# Side-chain swaps in an antibody against phosphoribosylpyrophosphate synthetase

The target is phosphoribosylpyrophosphate synthetase from Salibacter.

Target sequence: MSNNQYNTLVEAIKELNNRGYKDELKIYDDLTVEDNNTRINSDDLQIDEHHRFEGMTNPADMSVLYAISKQNKKLGVVVDTYNPKEETAVSKLIQKLEEK

Starting antibody Fv, numbered sequentially along each chain: VH: QVQLVQSGAEVRKPGASVKVSCKASGDTPRLVTVSWVRQAPGQGLEWMGSILPRYGETAYAQKFQGRVTITADESTSTAYMELSSLRSEDTAIYYCARSNLLKLGFDSWGKGTLVTVSS VL: DIQMTQSPSTLSASIGDRVTITCRASEGIGDDLAWYQQKPGKAPKLLIYKASNLQSGAPSRFSGSGSGTDFTLTISSLQPDDFATYYCQQTNKEPYTFGGGTKLEIK

Modelled complex:
């Protein structure tokens, strides 16, 4: 909730797109992301903002939306869904970016 | 490019429930919502609600809140709409329609499912 | 909810006519407006998205304009295939409401 300015995930994605974050980023197992057919290393990425959303019928169904940039260039968004049994490429990337 | 295939026509009595399916074939787009839109005989289009299947987020028009449940099964690329406590005025064609969140427009529609509510 | 008021409800026109249909939103929606064509017994078909962008496969005689609250669909020269019912829809925020429709009839 701390940075959450939006009521729903759909609203947040649409508003972030209007603010220059283009599309949901594809994250590879080597923690690179794709931009215009170019792979960008996680060392060059940063989180600009994040928004948390709880499931309407099950609060444990939590999602966090991250706005990602490279230096001064807005790139896109990443959605991380809670899964206690599985660490995904998304969650690994986010952990790495948050440690910066 | 995508086809939306809906389940067949249904006849129900007042007070019952109905569940309509909408299966997508073709592309696997990332940020796509599936909406349900109904049209009573001789009437206009009425947006009922939507789901973002990849993340399970739903929204409902206030008129249907409490009577409609929209779900999705991503493994089968199928969305569902269940309408409960049916009345005769719920007799309509029920469409599923797909929209890319970033483009915004329902660019793919199912052929519709006729639901008839009669005693 | 954002209410969409569409006018006229019925329009009679001849082949070759320039036809204009209007749609008004109860609050500002930017350019988040779509237009659909529906023929009897068929699902609606997207013609225009984001107020003015022609959907792939839609005839070039269709155009859309407007922003904020007032929007227009124009058919530059009416063809026999264009007799149908037309709907606007705001796509700004949920619920994504439709206008009441305009039935375009042959004169």
């Amino acid at each position: 909730m701390s940075n959450n300015q939006y009521n729903t995930l759909v609203e947040a994605i649409k508003e972030l797109n209007n603010r220059g974050y283009k599309d949901e980023l594809k994250i590879y197992d080597d923690l690179t992301v794709e931009d215009n057919n170019t792979r960008i290393n996680s060392d060059d990425l940063q989180i600009d903002e994040h928004h948390r959303f709880e499931g309407m019928t099950n609060p444990a169904d939590m999602s966090v939306l991250y706005a990602i940039s490279k230096q001064n260039k807005k790139l896109g968004v990443v959605v991380d869904t809670y899964n206690p049994k599985e660490e995904t490429a998304v969650s690994k990337l986010i952990q790495k970016l948050e440690e910066k | 490019q995508v086809q939306l295939v809906q389940s067949g026509a249904e006849v129900r009595k007042p007070g019952a429930s109905v569940k309509v399916s909408c299966k997508a074939s073709g592309d696997t787009p990332r940020l796509v919502t599936v909406s349900w839109v109904r049209q009573a005989p001789g009437q206009g289009l009425e947006w009922m609600g939507s789901i973002l299947p990849r993340y399970g987020e739903t929204a409902y028009a206030q008129k249907f809140q409490g009577r409609v449940t929209i779900t999705a099964d991503e493994s089968t690329s199928t969305a569902y709409m269940e309408l409960s406590s049916l009345r005769s005025e719920d007799t309509a064609i029920y469409y599923c329609a797909r929209s890319n969140l970033l483009k915004l427009g329902f660019d793919s529609w199912g052929k519709g499912t006729l639901v008839t509510v009669s005693s | 909810d954002i209410q969409m008021t569409q006018s006229p409800s019925t329009l009679s026109a001849s082949i070759g006519d320039r036809v204009t249909i209007t749609c008004r939103a109860s609050e500002g929606i930017g350019d988040d407006l779509a237009w659909y064509q529906q023929k009897p017994g068929k699902a609606p078909k997207l013609l225009i998205y984001k107020a003015s962008n022609l959907q792939s496969g839609a005839p070039s005689r269709f155009s859309g304009s407007g922003s904020g609250t007032d929007f227009t669909l124009t058919i530059s020269s009416l063809q026999p295939d264009d007799f149908a019912t037309y709907y606007c829809q705001q796509t700004n925020k949920e619920p994504y409401t439709f206008g009441g429709g305009t039935k375009l009839e042959i004169k």

All structures and outcomes here are computed predictions, and none has been confirmed by experiment.

## VH Leu31 to Met, Glu57 to Arg and Thr58 to Val

Problem: Is complex formation with the target favoured or disfavoured by these swaps?

Solution: Strongly disfavoured in the prediction, so the starting antibody remains the working design. VH Leu31 rests against target Ile13 and Glu24, VH Glu57 hydrogen-bonds to the backbone of target Leu9 and Val10, and VH Thr58 grazes target Met56. Arginine probably cannot replace glutamate as an acceptor for that backbone, but the mutant has no reliable pose to inspect.

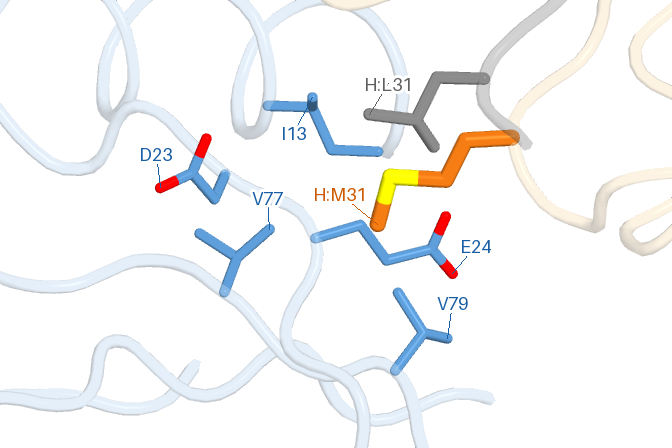
VH Leu31 (gray) to Met (orange), with target residues including Ile13 and Glu24 in blue. Only one of the repeated predictions is pictured each time, with dashes for its possible hydrogen bonds; the text goes by what most predictions agree on, which may be fewer bonds.

## VH Leu31 to Tyr and Leu101 to Gly

Problem: Would this pair leave the antibody binding any differently from the working design?

Solution: Yes, much more weakly by prediction, and the pair is dropped. Both leucines cover target Ile13, and VH Leu101 also reaches target Val10. The mutant's placement is uncertain, but glycine may uncover this hydrophobic helix face while tyrosine crowds it.

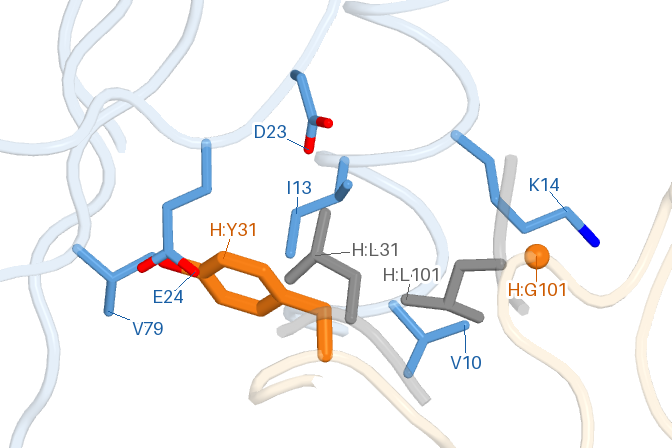
VH Leu31 to Tyr and Leu101 to Gly, overlaid on the earlier pose near target Val10 and Ile13.

## VL Gly30 to Tyr and Glu94 to Asp

Problem: Would these swaps likely compromise the antibody's hold on the target?

Solution: Unlikely; the predicted hold stays about the same, and neither is kept. VL Tyr30 reaches target Asn18, and VL Asp32 and Lys50 gain hydrogen bonds to target Asn18 and Asn17. The shorter VL Asp94 loses a faint contact with target Val10. Extra contacts need not improve a design.

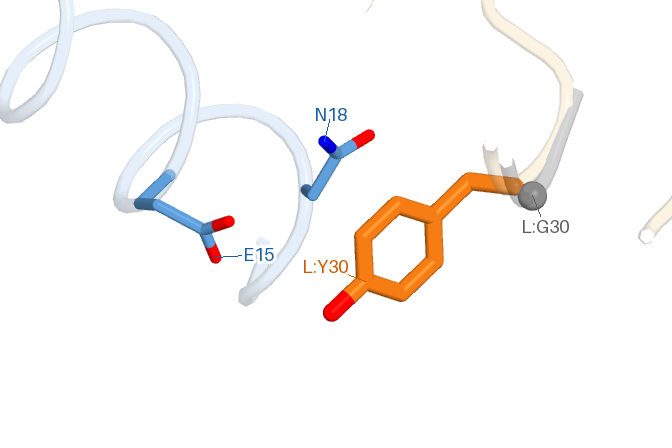
VL Gly30 to Tyr near target Glu15 and Asn18, with the old binder overlaid on the new pose.

## VH Leu104 to Pro, VL Thr91 to Leu and VL Tyr96 to His

Problem: Does this mutant favour or disfavour complex formation?

Solution: It is predicted to favour it, and becomes the working design. All three old residues meet target Lys14: VH Leu104 by packing, VL Thr91 by a backbone hydrogen bond and VL Tyr96 by another hydrogen bond. Of their replacements, only VL Leu91 even brushes it. These losses do not explain the improvement.

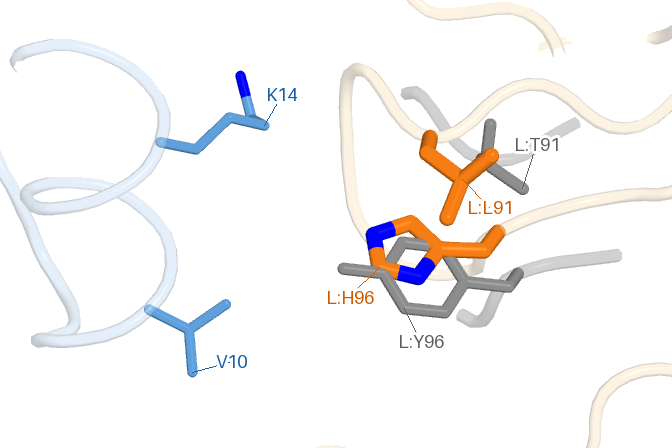
VL Thr91 to Leu and Tyr96 to His, near target Val10 and Lys14.

## VH Leu31 to Phe, VH Gly56 to Glu and VL Lys50 to Tyr

Problem: Would this mutant bind any differently from the working design?

Solution: Yes, predicted binding is far weaker, and it is set aside. In the working design, VH Gly56 skims target Met56 and VL Lys50 hydrogen-bonds to target Asn18. A rigid ring may fit poorly where VH Leu31 meets target Ile13, but with no dependable pose, any of the swaps could be responsible.

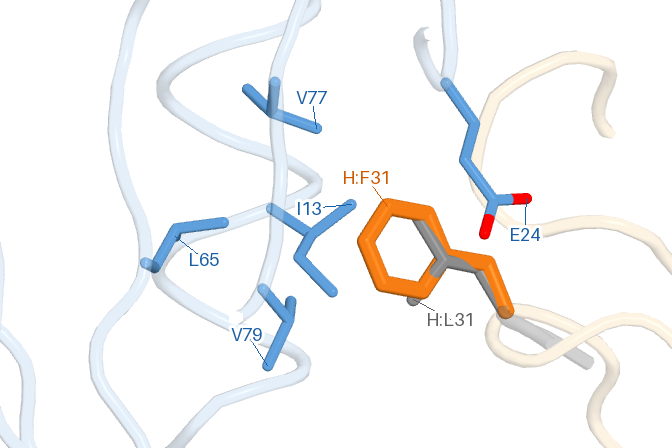
VH Leu31 to Phe, near target Ile13, Glu24 and Val79.

## VH Thr33 to Glu, Tyr55 to Arg and Glu57 to Gly

Problem: Are these swaps likely to compromise the hold?

Solution: Yes, severely in the prediction, so they are discarded. VH Thr33 only grazes target Val10, but VH Tyr55 lies against target Leu9, Val79 and Thr81. No trustworthy pose emerges. New charges probably suit this largely nonpolar surface badly, and glycine lacks the carboxylate that VH Glu57 offers the target backbone.

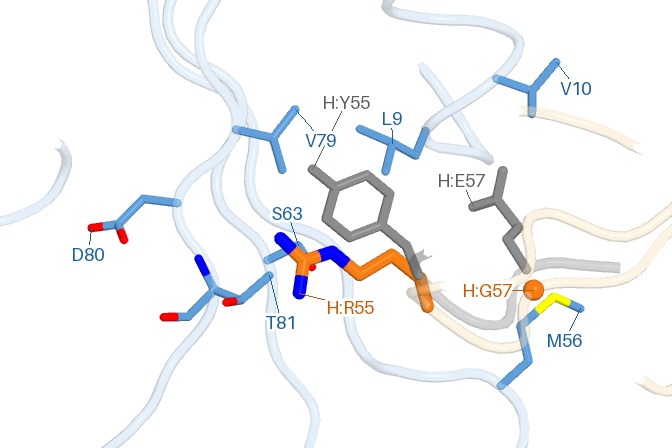
VH Tyr55 to Arg and Glu57 to Gly, overlaid on the earlier pose near target Leu9, Val10 and Val79.

## VH Leu52 to Asp, VH Tyr55 to His and VL Leu91 to Asp

Problem: Is complex formation favoured or disfavoured here?

Solution: Heavily disfavoured, as computed; the working design stands. The mutant cannot be placed reliably. VH Leu52 normally covers target Leu9 and Val10, where burying aspartate is probably costly, and histidine offers less packing surface than VH Tyr55. The effect of VL Asp91, at a position beside target Lys14, cannot be separated out.

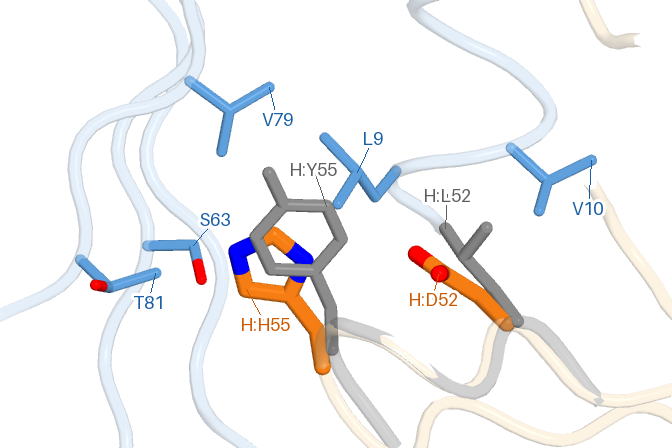
VH Tyr55 to His and Leu52 to Asp, overlaid on the earlier pose near target Leu9, Val10 and Val79.

## VH Leu31 to His, VH Leu101 to Thr and VL Asn92 to Asp

Problem: Would these swaps change how strongly the antibody binds?

Solution: Yes, it is expected to bind far more weakly, and none is kept. Without a credible pose, the fate of the backbone hydrogen bond from VL Asn92 to target Lys14 is unknown. Making both VH leucines more polar plausibly spoils the packing around target Ile13.

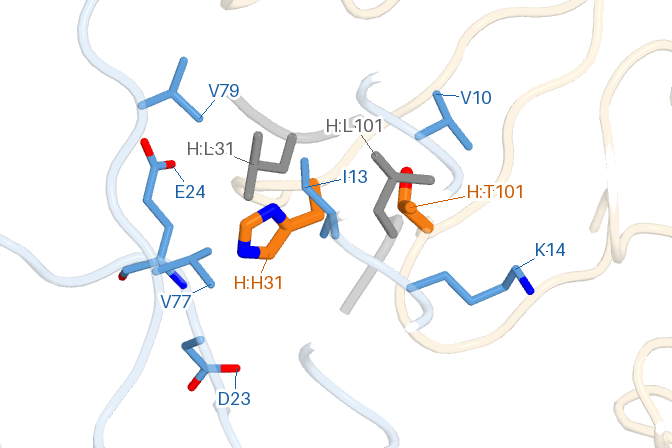
VH Leu31 to His and Leu101 to Thr, near target Val10, Ile13 and Glu24.

## VH Tyr55 to Ile and Glu57 to Leu

Problem: Would this pair likely loosen the hold?

Solution: Yes, the modelled hold loosens greatly, and the pair is dropped. VH Ile55 retains target Val79 but loses Leu9 and Thr81. VH Leu57 touches target Leu9 without the former backbone hydrogen bonds, and VH Leu52 loses its packing too. Hydrophobicity alone seems insufficient here.

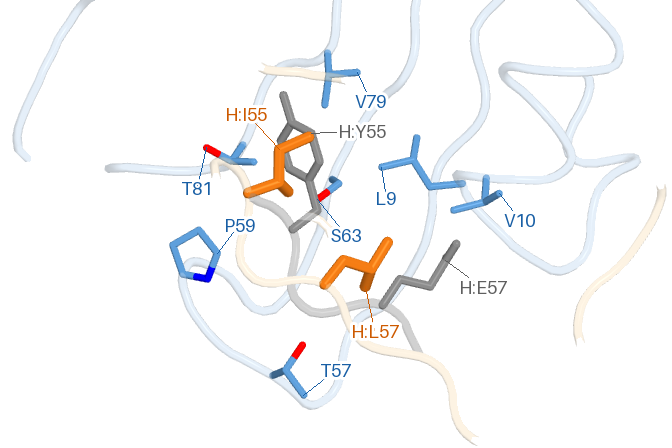
VH Tyr55 to Ile and Glu57 to Leu, near target Leu9, Val10 and Val79.

## VH Arg54 to His, VL Gly30 to Tyr and VL Leu91 to Asp

Problem: Do these swaps favour or disfavour the complex?

Solution: They favour it in the prediction, and all enter the working design. VL Asp91 forms a salt bridge and a backbone hydrogen bond with target Lys14, which leucine only brushed. VL Tyr30 hydrogen-bonds to target Glu15 and leans on Asn18. VH position 54 makes no lasting contact either way, while VH Arg30 loses its salt bridge to target Glu24. The VL gains may outweigh that loss, though no swap is isolated.

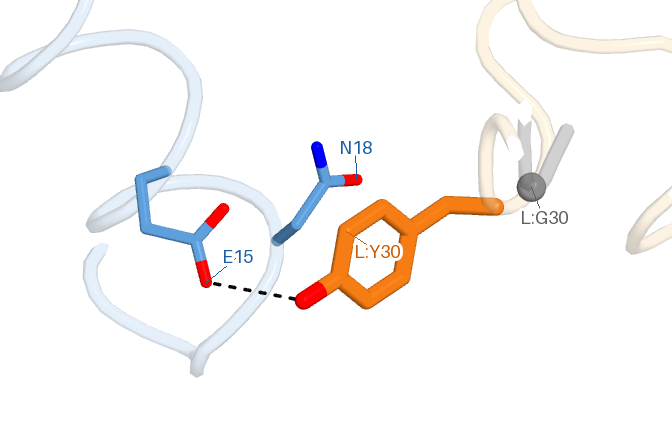
VL Gly30 to Tyr, near target Glu15 and Asn18.

## VL Tyr30 to Gly, Asp32 to Pro and Lys50 to Leu

Problem: Would this mutant bind any differently?

Solution: Yes, far more weakly as modelled, so it is set aside. VL position 30 loses target Glu15, position 32 loses its salt bridge to target Lys14, and positions 32 and 50 stop hydrogen-bonding to target Asn18. This polar stretch of helix apparently needs polar partners, and a new hydrogen bond from VL His96 to target Lys14 does not compensate.

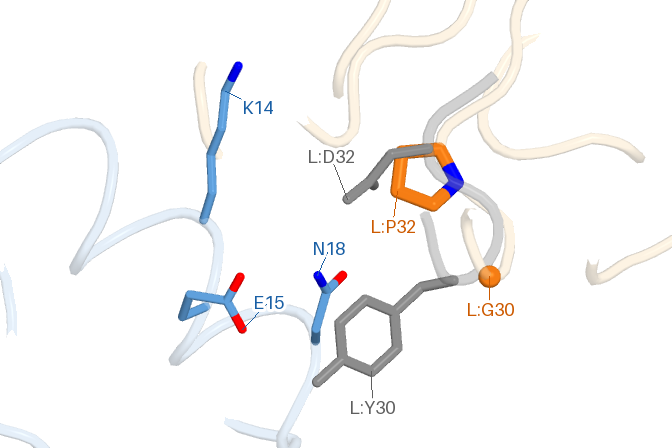
VL Asp32 to Pro and Tyr30 to Gly, near target Lys14, Glu15 and Asn18.

## VH Pro104 to Gly and VL His96 to Glu

Problem: Would these swaps likely compromise the hold?

Solution: Unlikely; the predicted hold tightens, and both are carried forward. VH position 104 still only grazes target Lys14, and VL position 96 still lacks a stable contact. However, VH Leu101 and Leu102 gain backbone hydrogen bonds to target Lys14 and Asn17. Glycine may let the loop settle, while glutamate may add attraction for the lysine.

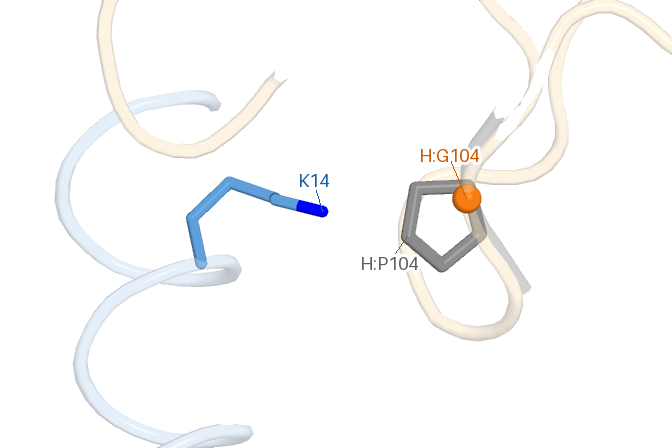
VH Pro104 to Gly, near target Lys14.

## VH Asn100 to Ile and VL Asp32 to Asn

Problem: Is complex formation favoured or disfavoured by this pair?

Solution: Neither; predicted formation is essentially unaffected, and the working design stays. VH position 100 has no steady contact before or after. VL Asn32 keeps the hydrogen bond to target Asn18 but gives up the salt bridge to target Lys14, perhaps tolerably because VL Asp91 remains.

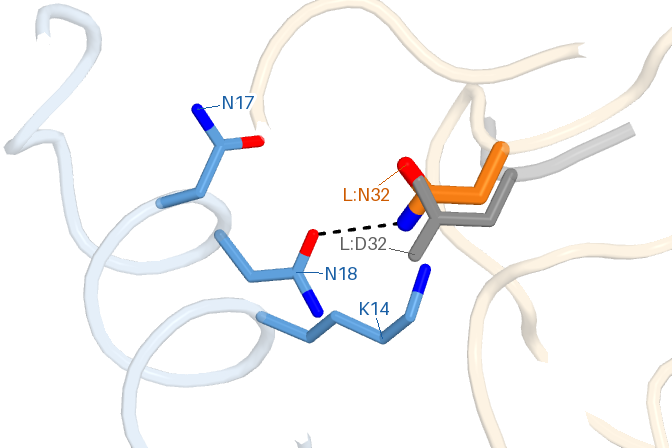
VL Asp32 to Asn, near target Lys14, Asn17 and Asn18.

## VH Leu31 to Asn, VL Asp91 to Tyr and VL Glu94 to Ile

Problem: Would binding differ from that of the working design?

Solution: Yes, it is predicted to be much weaker, and the swaps are discarded. VH Asn31 scarcely reaches target Ile13, VL Ile94 only skims target Val10, and VH Leu102 stops packing against target Asn17 and Asp23. VL Tyr91 cannot form the salt bridge to target Lys14, but VL Glu96 supplies one, so lost packing seems the likelier cause.

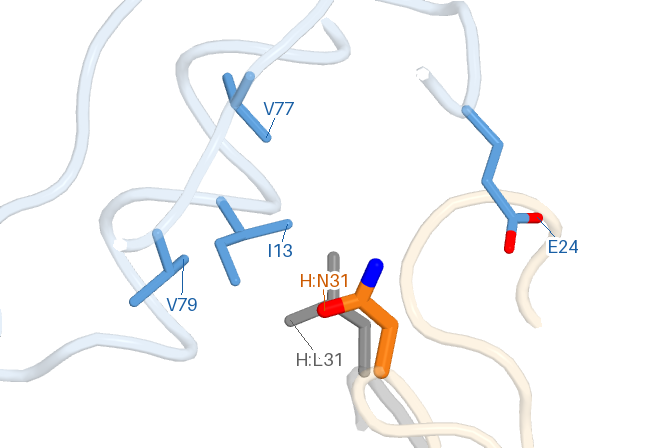
VH Leu31 to Asn, near target Ile13 and Glu24.

## VL Tyr30 to Gln and Asp91 to Asn

Problem: Is this pair likely to compromise the hold?

Solution: Unlikely; the computed hold is about the same, and the pair is not adopted. VL Gln30 still touches target Asn18 but loses the hydrogen bond to Glu15. VL Asn91 retains the backbone hydrogen bond to target Lys14, while VL Glu96 takes over the salt bridge, which may cushion the change.

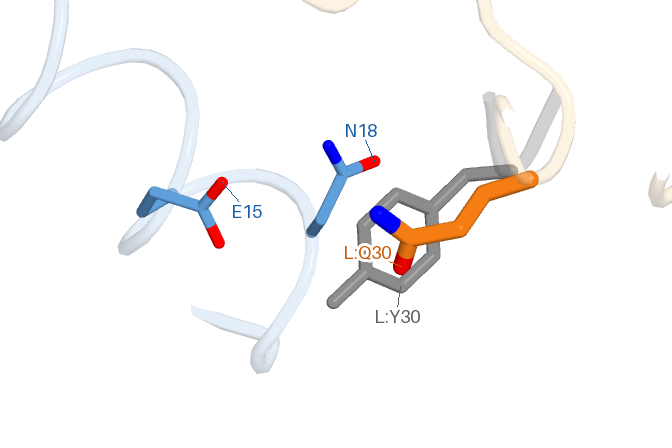
VL Tyr30 to Gln, near target Glu15 and Asn18.

## What the target wants from a binder

The best design, predicted to be far better than the start, carries VH Arg54 to His and Leu104 to Gly, with VL Gly30 to Tyr, Thr91 to Asp and Tyr96 to Glu.

Final sequence: VH: QVQLVQSGAEVRKPGASVKVSCKASGDTPRLVTVSWVRQAPGQGLEWMGSILPHYGETAYAQKFQGRVTITADESTSTAYMELSSLRSEDTAIYYCARSNLLKGGFDSWGKGTLVTVSS VL: DIQMTQSPSTLSASIGDRVTITCRASEGIYDDLAWYQQKPGKAPKLLIYKASNLQSGAPSRFSGSGSGTDFTLTISSLQPDDFATYYCQQDNKEPETFGGGTKLEIK

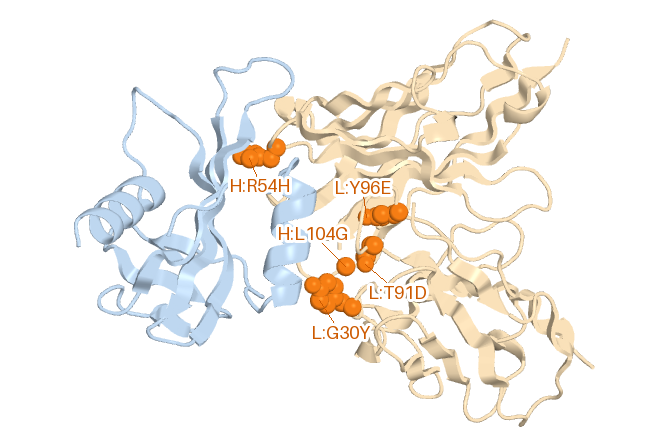
The final complex, with the target pale blue, the binder pale orange and side chains that differ from the start as orange spheres.

The predictions favour keeping VH Leu31, Leu52, Tyr55 and Leu101 over the hydrophobic patch of target Leu9, Val10, Ile13 and Val79, with VH Glu57 hydrogen-bonding to the adjoining backbone. Every mutant that alters this group fares far worse, although no position is tested alone.

On VL, they favour acidic side chains around target Lys14, at positions 32, 91 and perhaps 96, and hydrogen-bonding side chains at 30, 32 and 50 facing target Glu15, Asn17 and Asn18. Asparagine appears tolerable at either VL 32 or 91. The changes to avoid are adding charge to or reshaping the VH hydrophobic group, replacing VH Glu57, and stripping several polar VL contacts at once.